Mutating a nanobody against nucleoid-associated protein GXZ79_01485

The target is nucleoid-associated protein GXZ79_01485, from the Terrabacteria group.

Target sequence: MNPGMLNKLKKMQKEMMEAQEAIEQKEYFGKASGVTIIMQGTRQVIDVKINPEMLEEVEMLQDAILLATNDALKQIEKESEETMKQFSGGLGGFGF

Starting nanobody, numbered sequentially along the chain: EVQLVESGGGLVQAGGSLRLSCVASGIRVADEALAWYRQPPGNERDWVATIRRDGTNYADSVKGRFTVSRDNAKNTLYLQMNSLEPEDTATYYCWDPLYDIWGQGTLVTVSS

Co-folded model of the target and the binder:
């Protein structure tokens, strides 16, 4: 591997690490039926907000918590995949 | 009916400061988790900061330069922006995630 290609790979690795760290610092908001789960990109839940109207039906509240939690996780996964996709083309040039 | 109205945007030179306001009605700013987002020209909205009852978190790109605060008497959320850079040029929005209510946005242009 020539020196120019090695430098390109090292720069790409650094950019990937920086992009991942930026995702970990972000807050994501998972929402369903009057429930909001606030999650950081590390997947740590940092707050839960519930519209008091949801307190009338426990089963609906349970479903909303489930859906809102998974919505936040899906947002993190999607952004992580989209961010890493910009690096996959460069790695694909090496046959990976 | 929940409404959020941003103001305070404008043209400022790099290194300058602006304070944005988000006046709320239908909710109490003191009780809500509220967020600032920004949309640079031709780009998607980016998270800037969230204020909650127990703390405030900032995007990595604005830490140390931006501060969120509340004025409960005016039911207003503020974004103090210092040491502005051309990359901060965007339309800034406040957002209530529980009700999924956005303000209309206020444009900030930072010239070099």
């Amino acid at each position: 591997m020539n020196p120019g290609m090695l430098n390109k790979l090292k720069k790409m690795q650094k950019e990937m690490m920086e992009a991942q760290e930026a995702i970990e610092q972000k807050e994501y908001f998972g929402k369903a039926s009057g429930v909001t789960i606030i999650m950081q990109g590390t997947r740590q839940v940092i707050d839960v907000k519930i519209n008091p109207e949801m307190l009338e039906e426990v089963e609906m509240l349970q479903d909303a918590i489930l859906l809102a939690t998974n919505d936040a996780l899906k947002q993190i996964e999607k952004e992580s995949e989209e961010t890493m996709k910009q690096f996959s083309g460069g790695l694909g040039g090496f046959g990976f | 009916e929940v409404q959020l109205v941003e103001s305070g945007g404008g043209l400022v030179q790099a290194g300058g400061s602006l304070r944005l306001s988000c006046v709320a009605s239908g909710i109490r700013v003191a009780d809500e988790a509220l967020a600032w987002y920004r949309q640079p020209p031709g780009n998607e909205r980016d998270w800037v900061a969230t204020i909650r009852r127990d703390g405030t978190n900032y995007a990595d790109s604005v830490k140390g330069r931006f501060t969120v605060s509340r004025d409960n008497a005016k039911n207003t959320l503020y974004l103090q922006m210092n040491s502005l850079e051309p990359e901060d040029t965007a339309t800034y929005y406040c957002w209530d995630p529980l009700y999924d209510i956005w303000g209309q946005g206020t444009l900030v242009t930072v010239s070099s």

Every structure and binding outcome here is predicted from a computed model of the interface, and none is measured.

1. What happens on changing the binder's leucine 98 to alanine? This CDR3 leucine rests against the target's Lys49. Prediction: The mutation is predicted to impair binding severely, and the starting design remains the current lead. The mutant cannot be placed reliably on the target, which suggests that alanine's methyl group is too small to replace leucine's nonpolar contact.

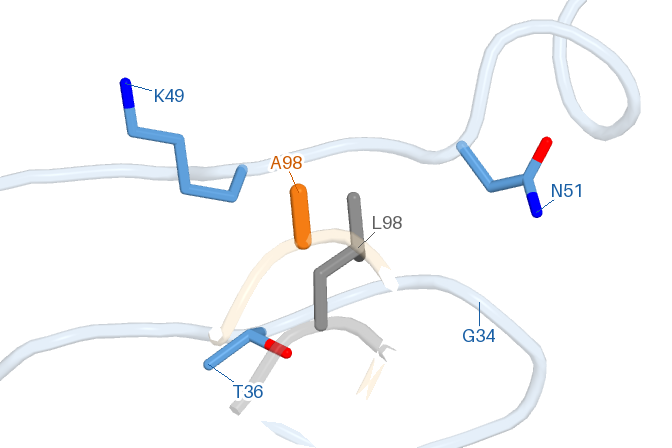
Leucine 98 to alanine near target Gly34, Thr36, Lys49 and Asn51, with the old side chain gray, the new one orange and target residues blue. These views use one predicted model apiece and draw its polar contacts as dashes; a bond that most other predictions lack is treated as absent in the text.

2. What follows from changing glycine 55 to arginine in the binder's CDR2? The glycine has no consistent contact with the target. Prediction: This mutant is a better predicted binder and becomes the current lead. Arg55 finds no lasting partner either, so the contacts do not explain the gain.

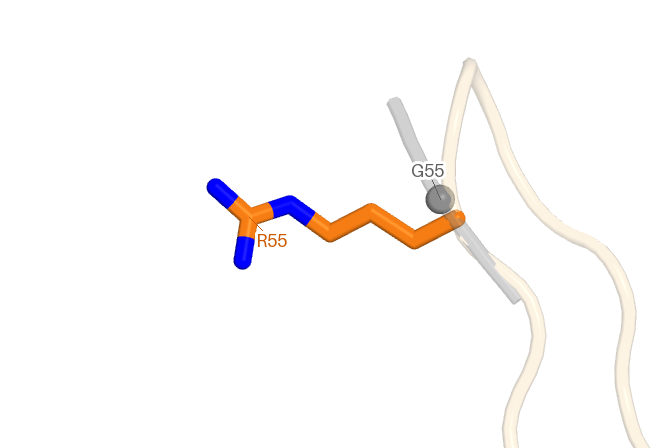
Glycine 55 to arginine, with no target residue near enough to draw.

3. How does the binder respond to changing alanine 33 to isoleucine? This CDR1 alanine only grazes target Ile38 and Lys49. Prediction: Predicted binding is essentially unchanged, and the mutation is not kept. Ile33 settles against both residues, and binder Leu98 gains contact with target Gly34. Extra packing apparently need not bring an advantage.

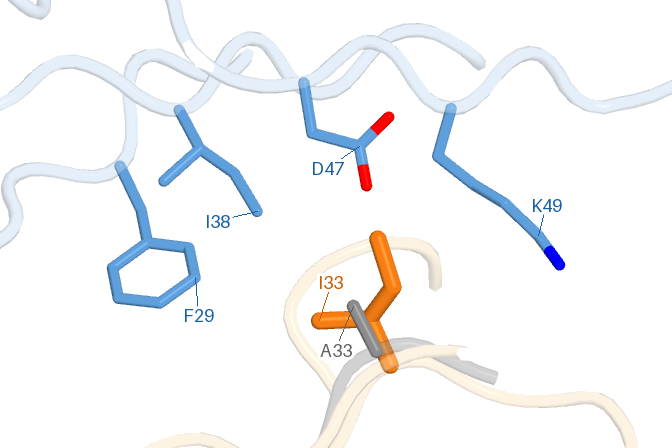
Alanine 33 to isoleucine, with target Phe29, Ile38, Asp47 and Lys49.

4. What is the effect of changing the binder's arginine 55 to glutamine? The arginine has no regular partner on the target. Prediction: The complex is predicted to be about as stable as before, so Arg55 stays. Glutamine also makes no steady contact, and binder Leu98 loses touch with target Asn51. Since a neutral residue does about as well, the earlier gain probably does not depend on positive charge.

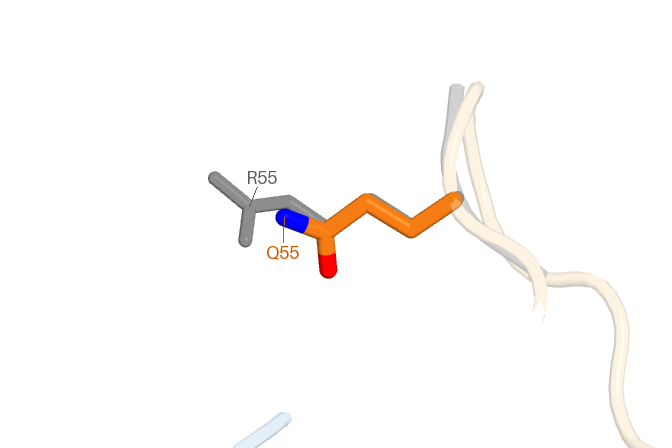
Arginine 55 to glutamine, with no target residue within drawing range.

5. What comes of changing arginine 52 to serine in CDR2? In the current lead, this arginine lies against target Ile46 and Asp47. Prediction: The mutation is predicted to improve binding and is carried forward. Ser52 donates or shares a hydrogen bond with target Asp47. Elsewhere, binder Arg55 reaches target Ile46, binder Asp60 gains a backbone hydrogen bond with target Gln25, and binder Leu98 meets target Gly34. A smaller side chain may let the surfaces fit more closely.

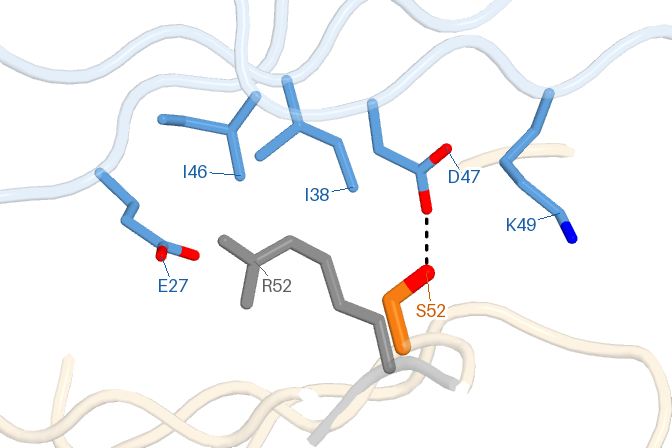
Arginine 52 to serine, with target Glu27, Ile38, Ile46, Asp47 and Lys49.

6. How does changing alanine 59 to glutamine affect the binder? This CDR2 alanine just brushes target Gln25. Prediction: The mutant is neither a better nor a poorer predicted binder, and the current lead stands. Gln59 holds no persistent contact, and binder Arg55 comes away from target Ile46. The position seems too peripheral for the added amide to help.

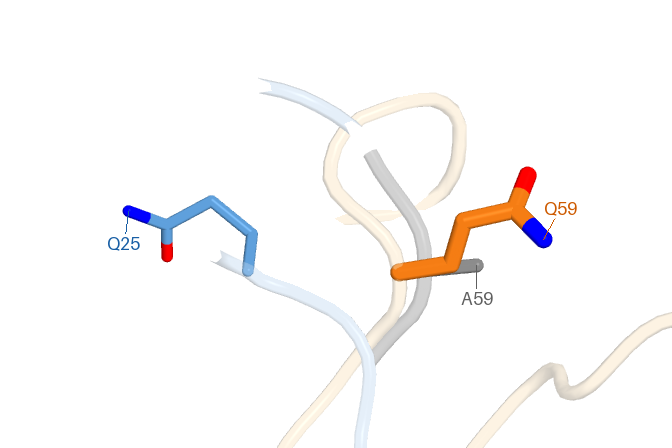
Alanine 59 to glutamine, beside target Gln25.

7. What happens on changing the binder's threonine 50 to valine, asparagine 57 to glutamate and leucine 98 to isoleucine together? Thr50 and Asn57 both hydrogen-bond to target Glu27, and Thr50 also touches target Phe29. Leu98 contacts target Gly34, Val35, Lys49 and Ile50, with a backbone hydrogen bond to Thr36. Prediction: The combination is predicted to destabilize the complex greatly and is dropped. No dependable bound arrangement emerges. Valine lacks threonine's hydroxyl, glutamate brings a like charge toward target Glu27, and isoleucine branches differently from leucine. Any of these could contribute.

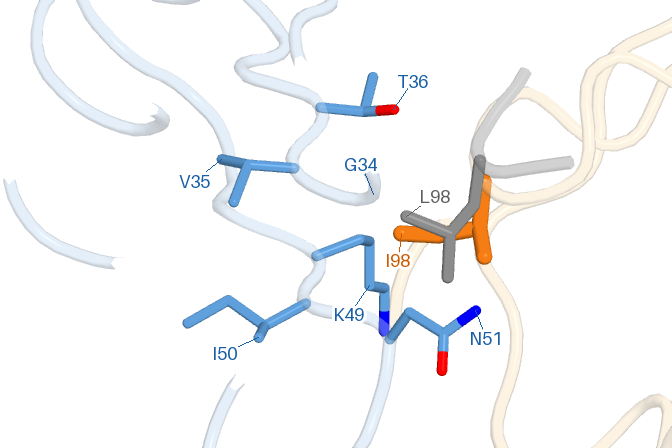
Leucine 98 to isoleucine, with target Gly34, Val35, Thr36, Lys49, Ile50 and Asn51.

8. What does changing alanine 33 to isoleucine do now that the binder carries Ser52? Here the alanine sits against target Lys49. Prediction: It is again predicted to leave binding about the same, so Ala33 stays. Ile33 touches target Ile38, Asp47 and Lys49, while binder Pro97 loses its backbone hydrogen bond with target Thr36. The gain and loss may offset each other.

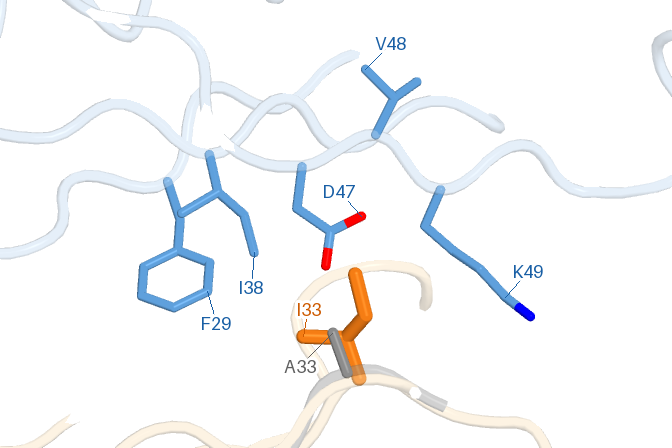
Alanine 33 to isoleucine, with target Phe29, Ile38, Asp47, Val48 and Lys49.

9. What results from changing the binder's aspartate 31 to asparagine, serine 52 to proline and alanine 59 to leucine? Asp31 has a backbone hydrogen bond with target Lys49, Ser52 hydrogen-bonds to target Asp47, and Ala59 lightly touches target Gln25. Prediction: This mutant is a far poorer predicted binder and is set aside. Its position on the target is uncertain. Proline is a plausible cause, since it removes a hydroxyl and constrains the backbone, but its effect cannot be separated from the other two mutations.

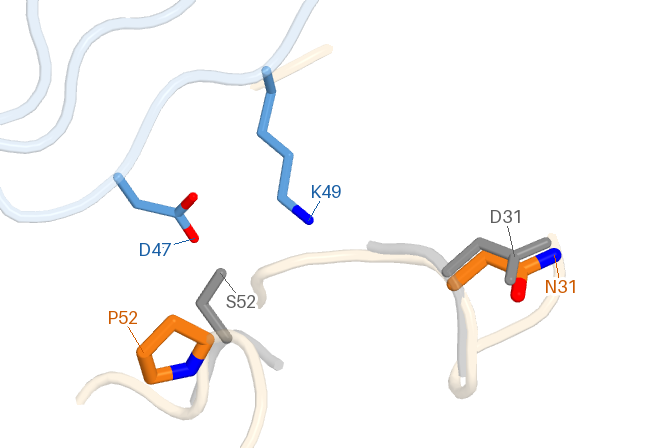
Serine 52 to proline and aspartate 31 to asparagine, with target Asp47 and Lys49.

10. How does the complex fare on changing the binder's threonine 50 to asparagine? The threonine hydrogen-bonds to target Glu27 and nestles against both Glu27 and Phe29. Prediction: The mutation is predicted to impair binding sharply, and Thr50 is retained. Asn50 keeps the hydrogen bond and the Phe29 contact but loses the packing against Glu27. Binder Tyr37 and Trp47 part from target Phe29 and Glu27, respectively, and binder Asp60 loses its backbone bond with target Gln25, though binder Arg53 now touches target Asp47. Threonine's compact shape seems to matter beyond its hydrogen bond.

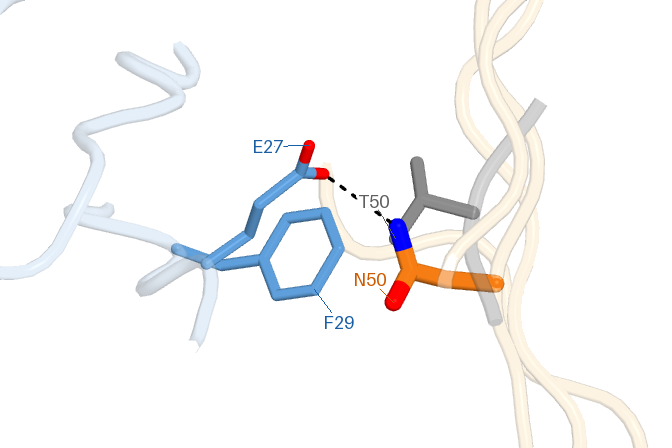
Threonine 50 to asparagine, with target Glu27 and Phe29.

11. What about reversing a charge in CDR1 by changing arginine 28 to aspartate? The arginine makes no sustained contact with the target. Prediction: The predicted stability of the complex hardly moves, and the current lead is kept. Asp28 does not engage the target either, which probably explains why either charge is tolerated.

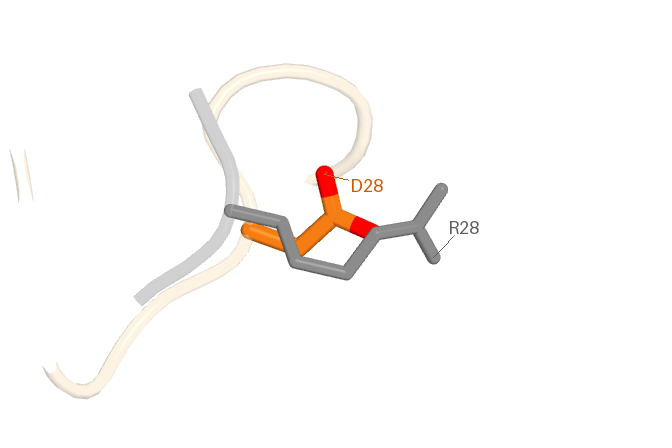
Arginine 28 to aspartate, with no target residue close enough to show.

12. What is the result of changing proline 97 to lysine in CDR3? The proline presses against target Phe29 and Thr36 and has a backbone hydrogen bond with Thr36. Prediction: Lysine is predicted to destabilize the complex heavily, so Pro97 stays. The model gives no trustworthy placement for the mutant. A flexible, charged chain probably cannot reproduce the ring's nonpolar fit or its hold on the loop's shape.

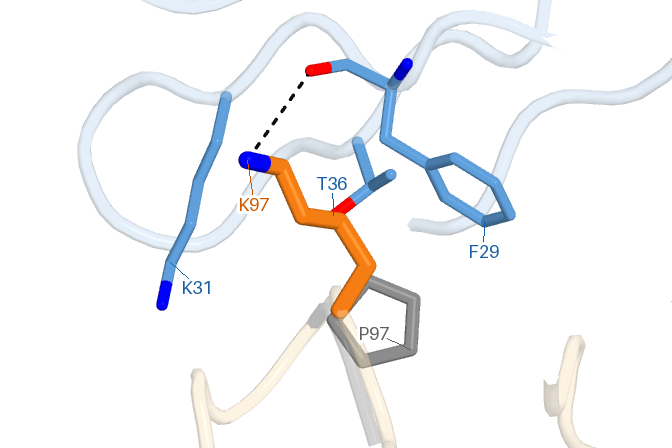
Proline 97 to lysine, with target Phe29, Lys31 and Thr36.

13. What follows from changing the binder's aspartate 31 to serine, alanine 33 to isoleucine and tyrosine 58 to valine? Asp31 has a backbone hydrogen bond with target Lys49, Ala33 rests on that same lysine, and Tyr58 skims target Gln25. Prediction: Together, the mutations are predicted to stabilize the complex, and all three enter the current lead. Ser31 keeps the backbone bond, Ile33 contacts target Phe29, Ile38 and Lys49, and Val58 has no stable contact. Binder Ala35 also meets target Phe29. Fuller nonpolar packing may help, but Ile33 alone makes little difference in two earlier mutants, so the credit belongs to the combination.

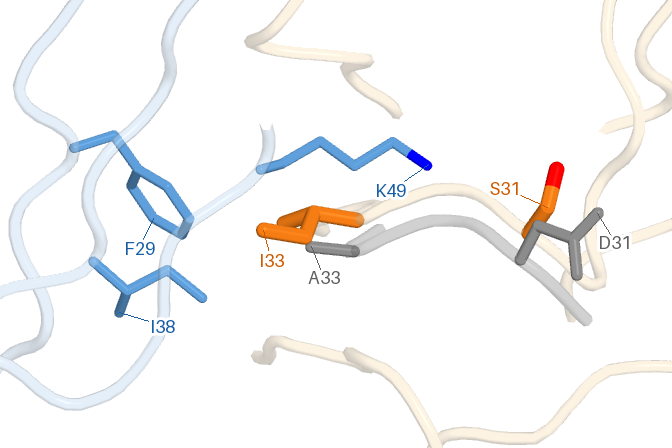
Alanine 33 to isoleucine and aspartate 31 to serine, with target Phe29, Ile38 and Lys49.

14. How does the binder respond to changing serine 31 to aspartate, asparagine 57 to leucine and leucine 98 to phenylalanine? Ser31 has a backbone hydrogen bond with target Lys49, and Asn57 hydrogen-bonds to target Glu27. Leu98 contacts target Gly34, Val35, Lys49 and Asn51, with a backbone bond to Thr36. Prediction: The result is a much poorer predicted binder, and none of the mutations is kept. No convincing complex is modeled. Leucine cannot supply asparagine's side-chain hydrogen bond, and phenylalanine may be too bulky at 98, though no single cause is isolated.

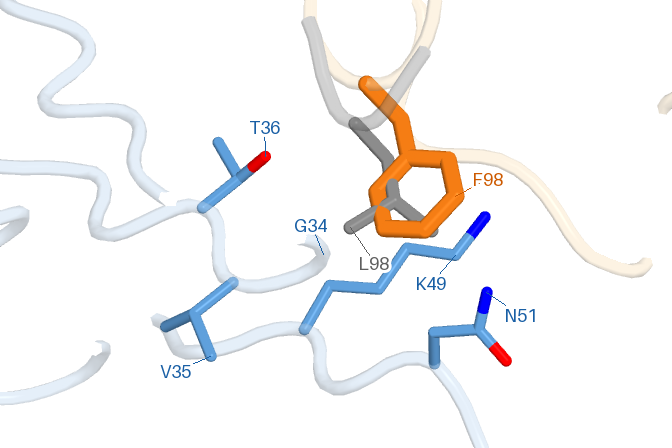
Leucine 98 to phenylalanine, with target Gly34, Val35, Thr36, Lys49 and Asn51.

15. What is the effect of changing the binder's serine 52 to glycine? The serine hydrogen-bonds to target Asp47. Prediction: Binding is predicted to stay roughly level, and Ser52 remains. Gly52 scarcely reaches Asp47, but binder Arg55 forms a salt bridge with it. Binder Ala35 and Tyr37 lose contact with target Phe29, and binder Leu98 loses its backbone bond with target Thr36. The new salt bridge may compensate for these losses.

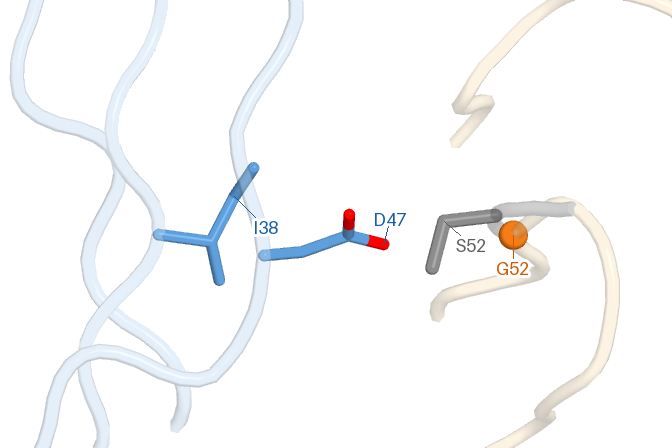
Serine 52 to glycine, with target Ile38 and Asp47.

16. What comes of changing asparagine 57 to tryptophan in CDR2? The asparagine lies against target Glu27 and hydrogen-bonds to it. Prediction: The mutation is predicted to impair binding greatly and is not adopted. The mutant has no reliable bound position. The large indole ring probably does not fit where a small amide meets the glutamate.

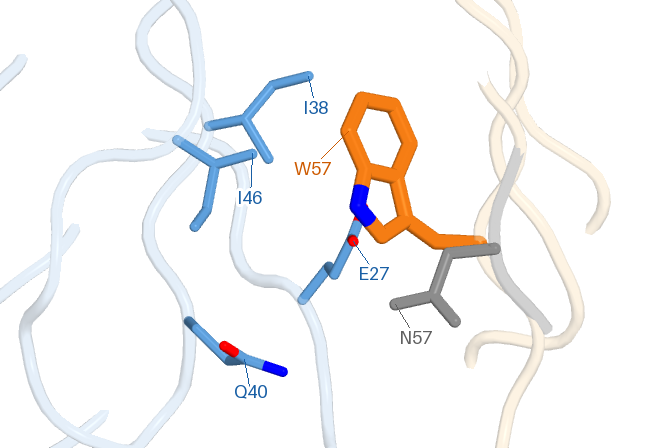
Asparagine 57 to tryptophan, laid onto the current lead's pose, with target Glu27, Ile38, Gln40 and Ile46.

The best design overall is mutant 13, a far better predicted binder than the starting nanobody, although its modeled interface is only moderately confident. It carries aspartate 31 to serine, alanine 33 to isoleucine, arginine 52 to serine, glycine 55 to arginine and tyrosine 58 to valine.

Final sequence: EVQLVESGGGLVQAGGSLRLSCVASGIRVASEILAWYRQPPGNERDWVATISRDRTNVADSVKGRFTVSRDNAKNTLYLQMNSLEPEDTATYYCWDPLYDIWGQGTLVTVSS

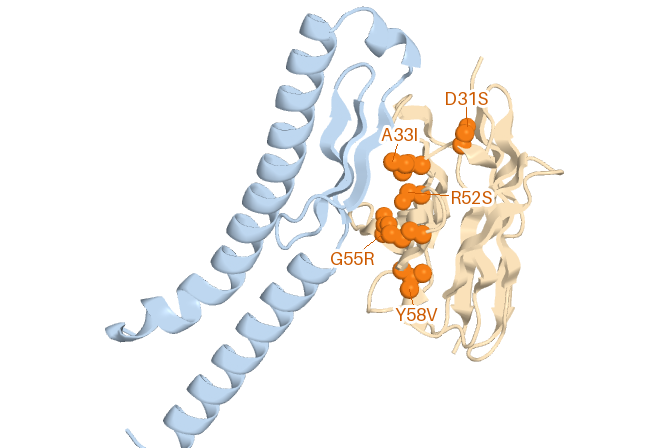
The whole final complex, with the target pale blue, the binder pale orange and side chains that differ from the start as orange spheres.

The predictions favor a binder that covers the target's strands with nonpolar contacts around Phe29 and offers polar partners to Glu27 and Asp47. In CDR3, they favor proline at 97 and leucine at 98, which combine packing with backbone hydrogen bonds to target Thr36. Binder Ile33, Ala35, Tyr37 and Trp95 also surround target Phe29, though Ile33 accompanies a gain only alongside Ser31 and Val58. Binder Trp47 lies against target Lys26 and Glu27, and binder Asp100 pairs with target Lys31, but neither is tested by mutation.

In CDR2, the predictions favor compact hydrogen-bonding residues facing target Glu27, namely threonine at 50 and asparagine at 57. Near target Asp47, binder position 52 prefers a small residue, with serine and glycine about equal. Binder Arg53 and Arg55 form salt bridges with target Asp47 and Glu27, respectively, in the final model, although glutamine serves about as well at 55 in an earlier lead.

The predictions argue against shrinking binder Leu98 to alanine, replacing Pro97 with lysine, putting a bulky aromatic at 57, or exchanging Thr50 for asparagine, even though its hydrogen bond survives. Proline at 52 and the other replacements tried at 50, 57 and 98 also call for caution, but their poor predicted outcomes come only from combined mutations.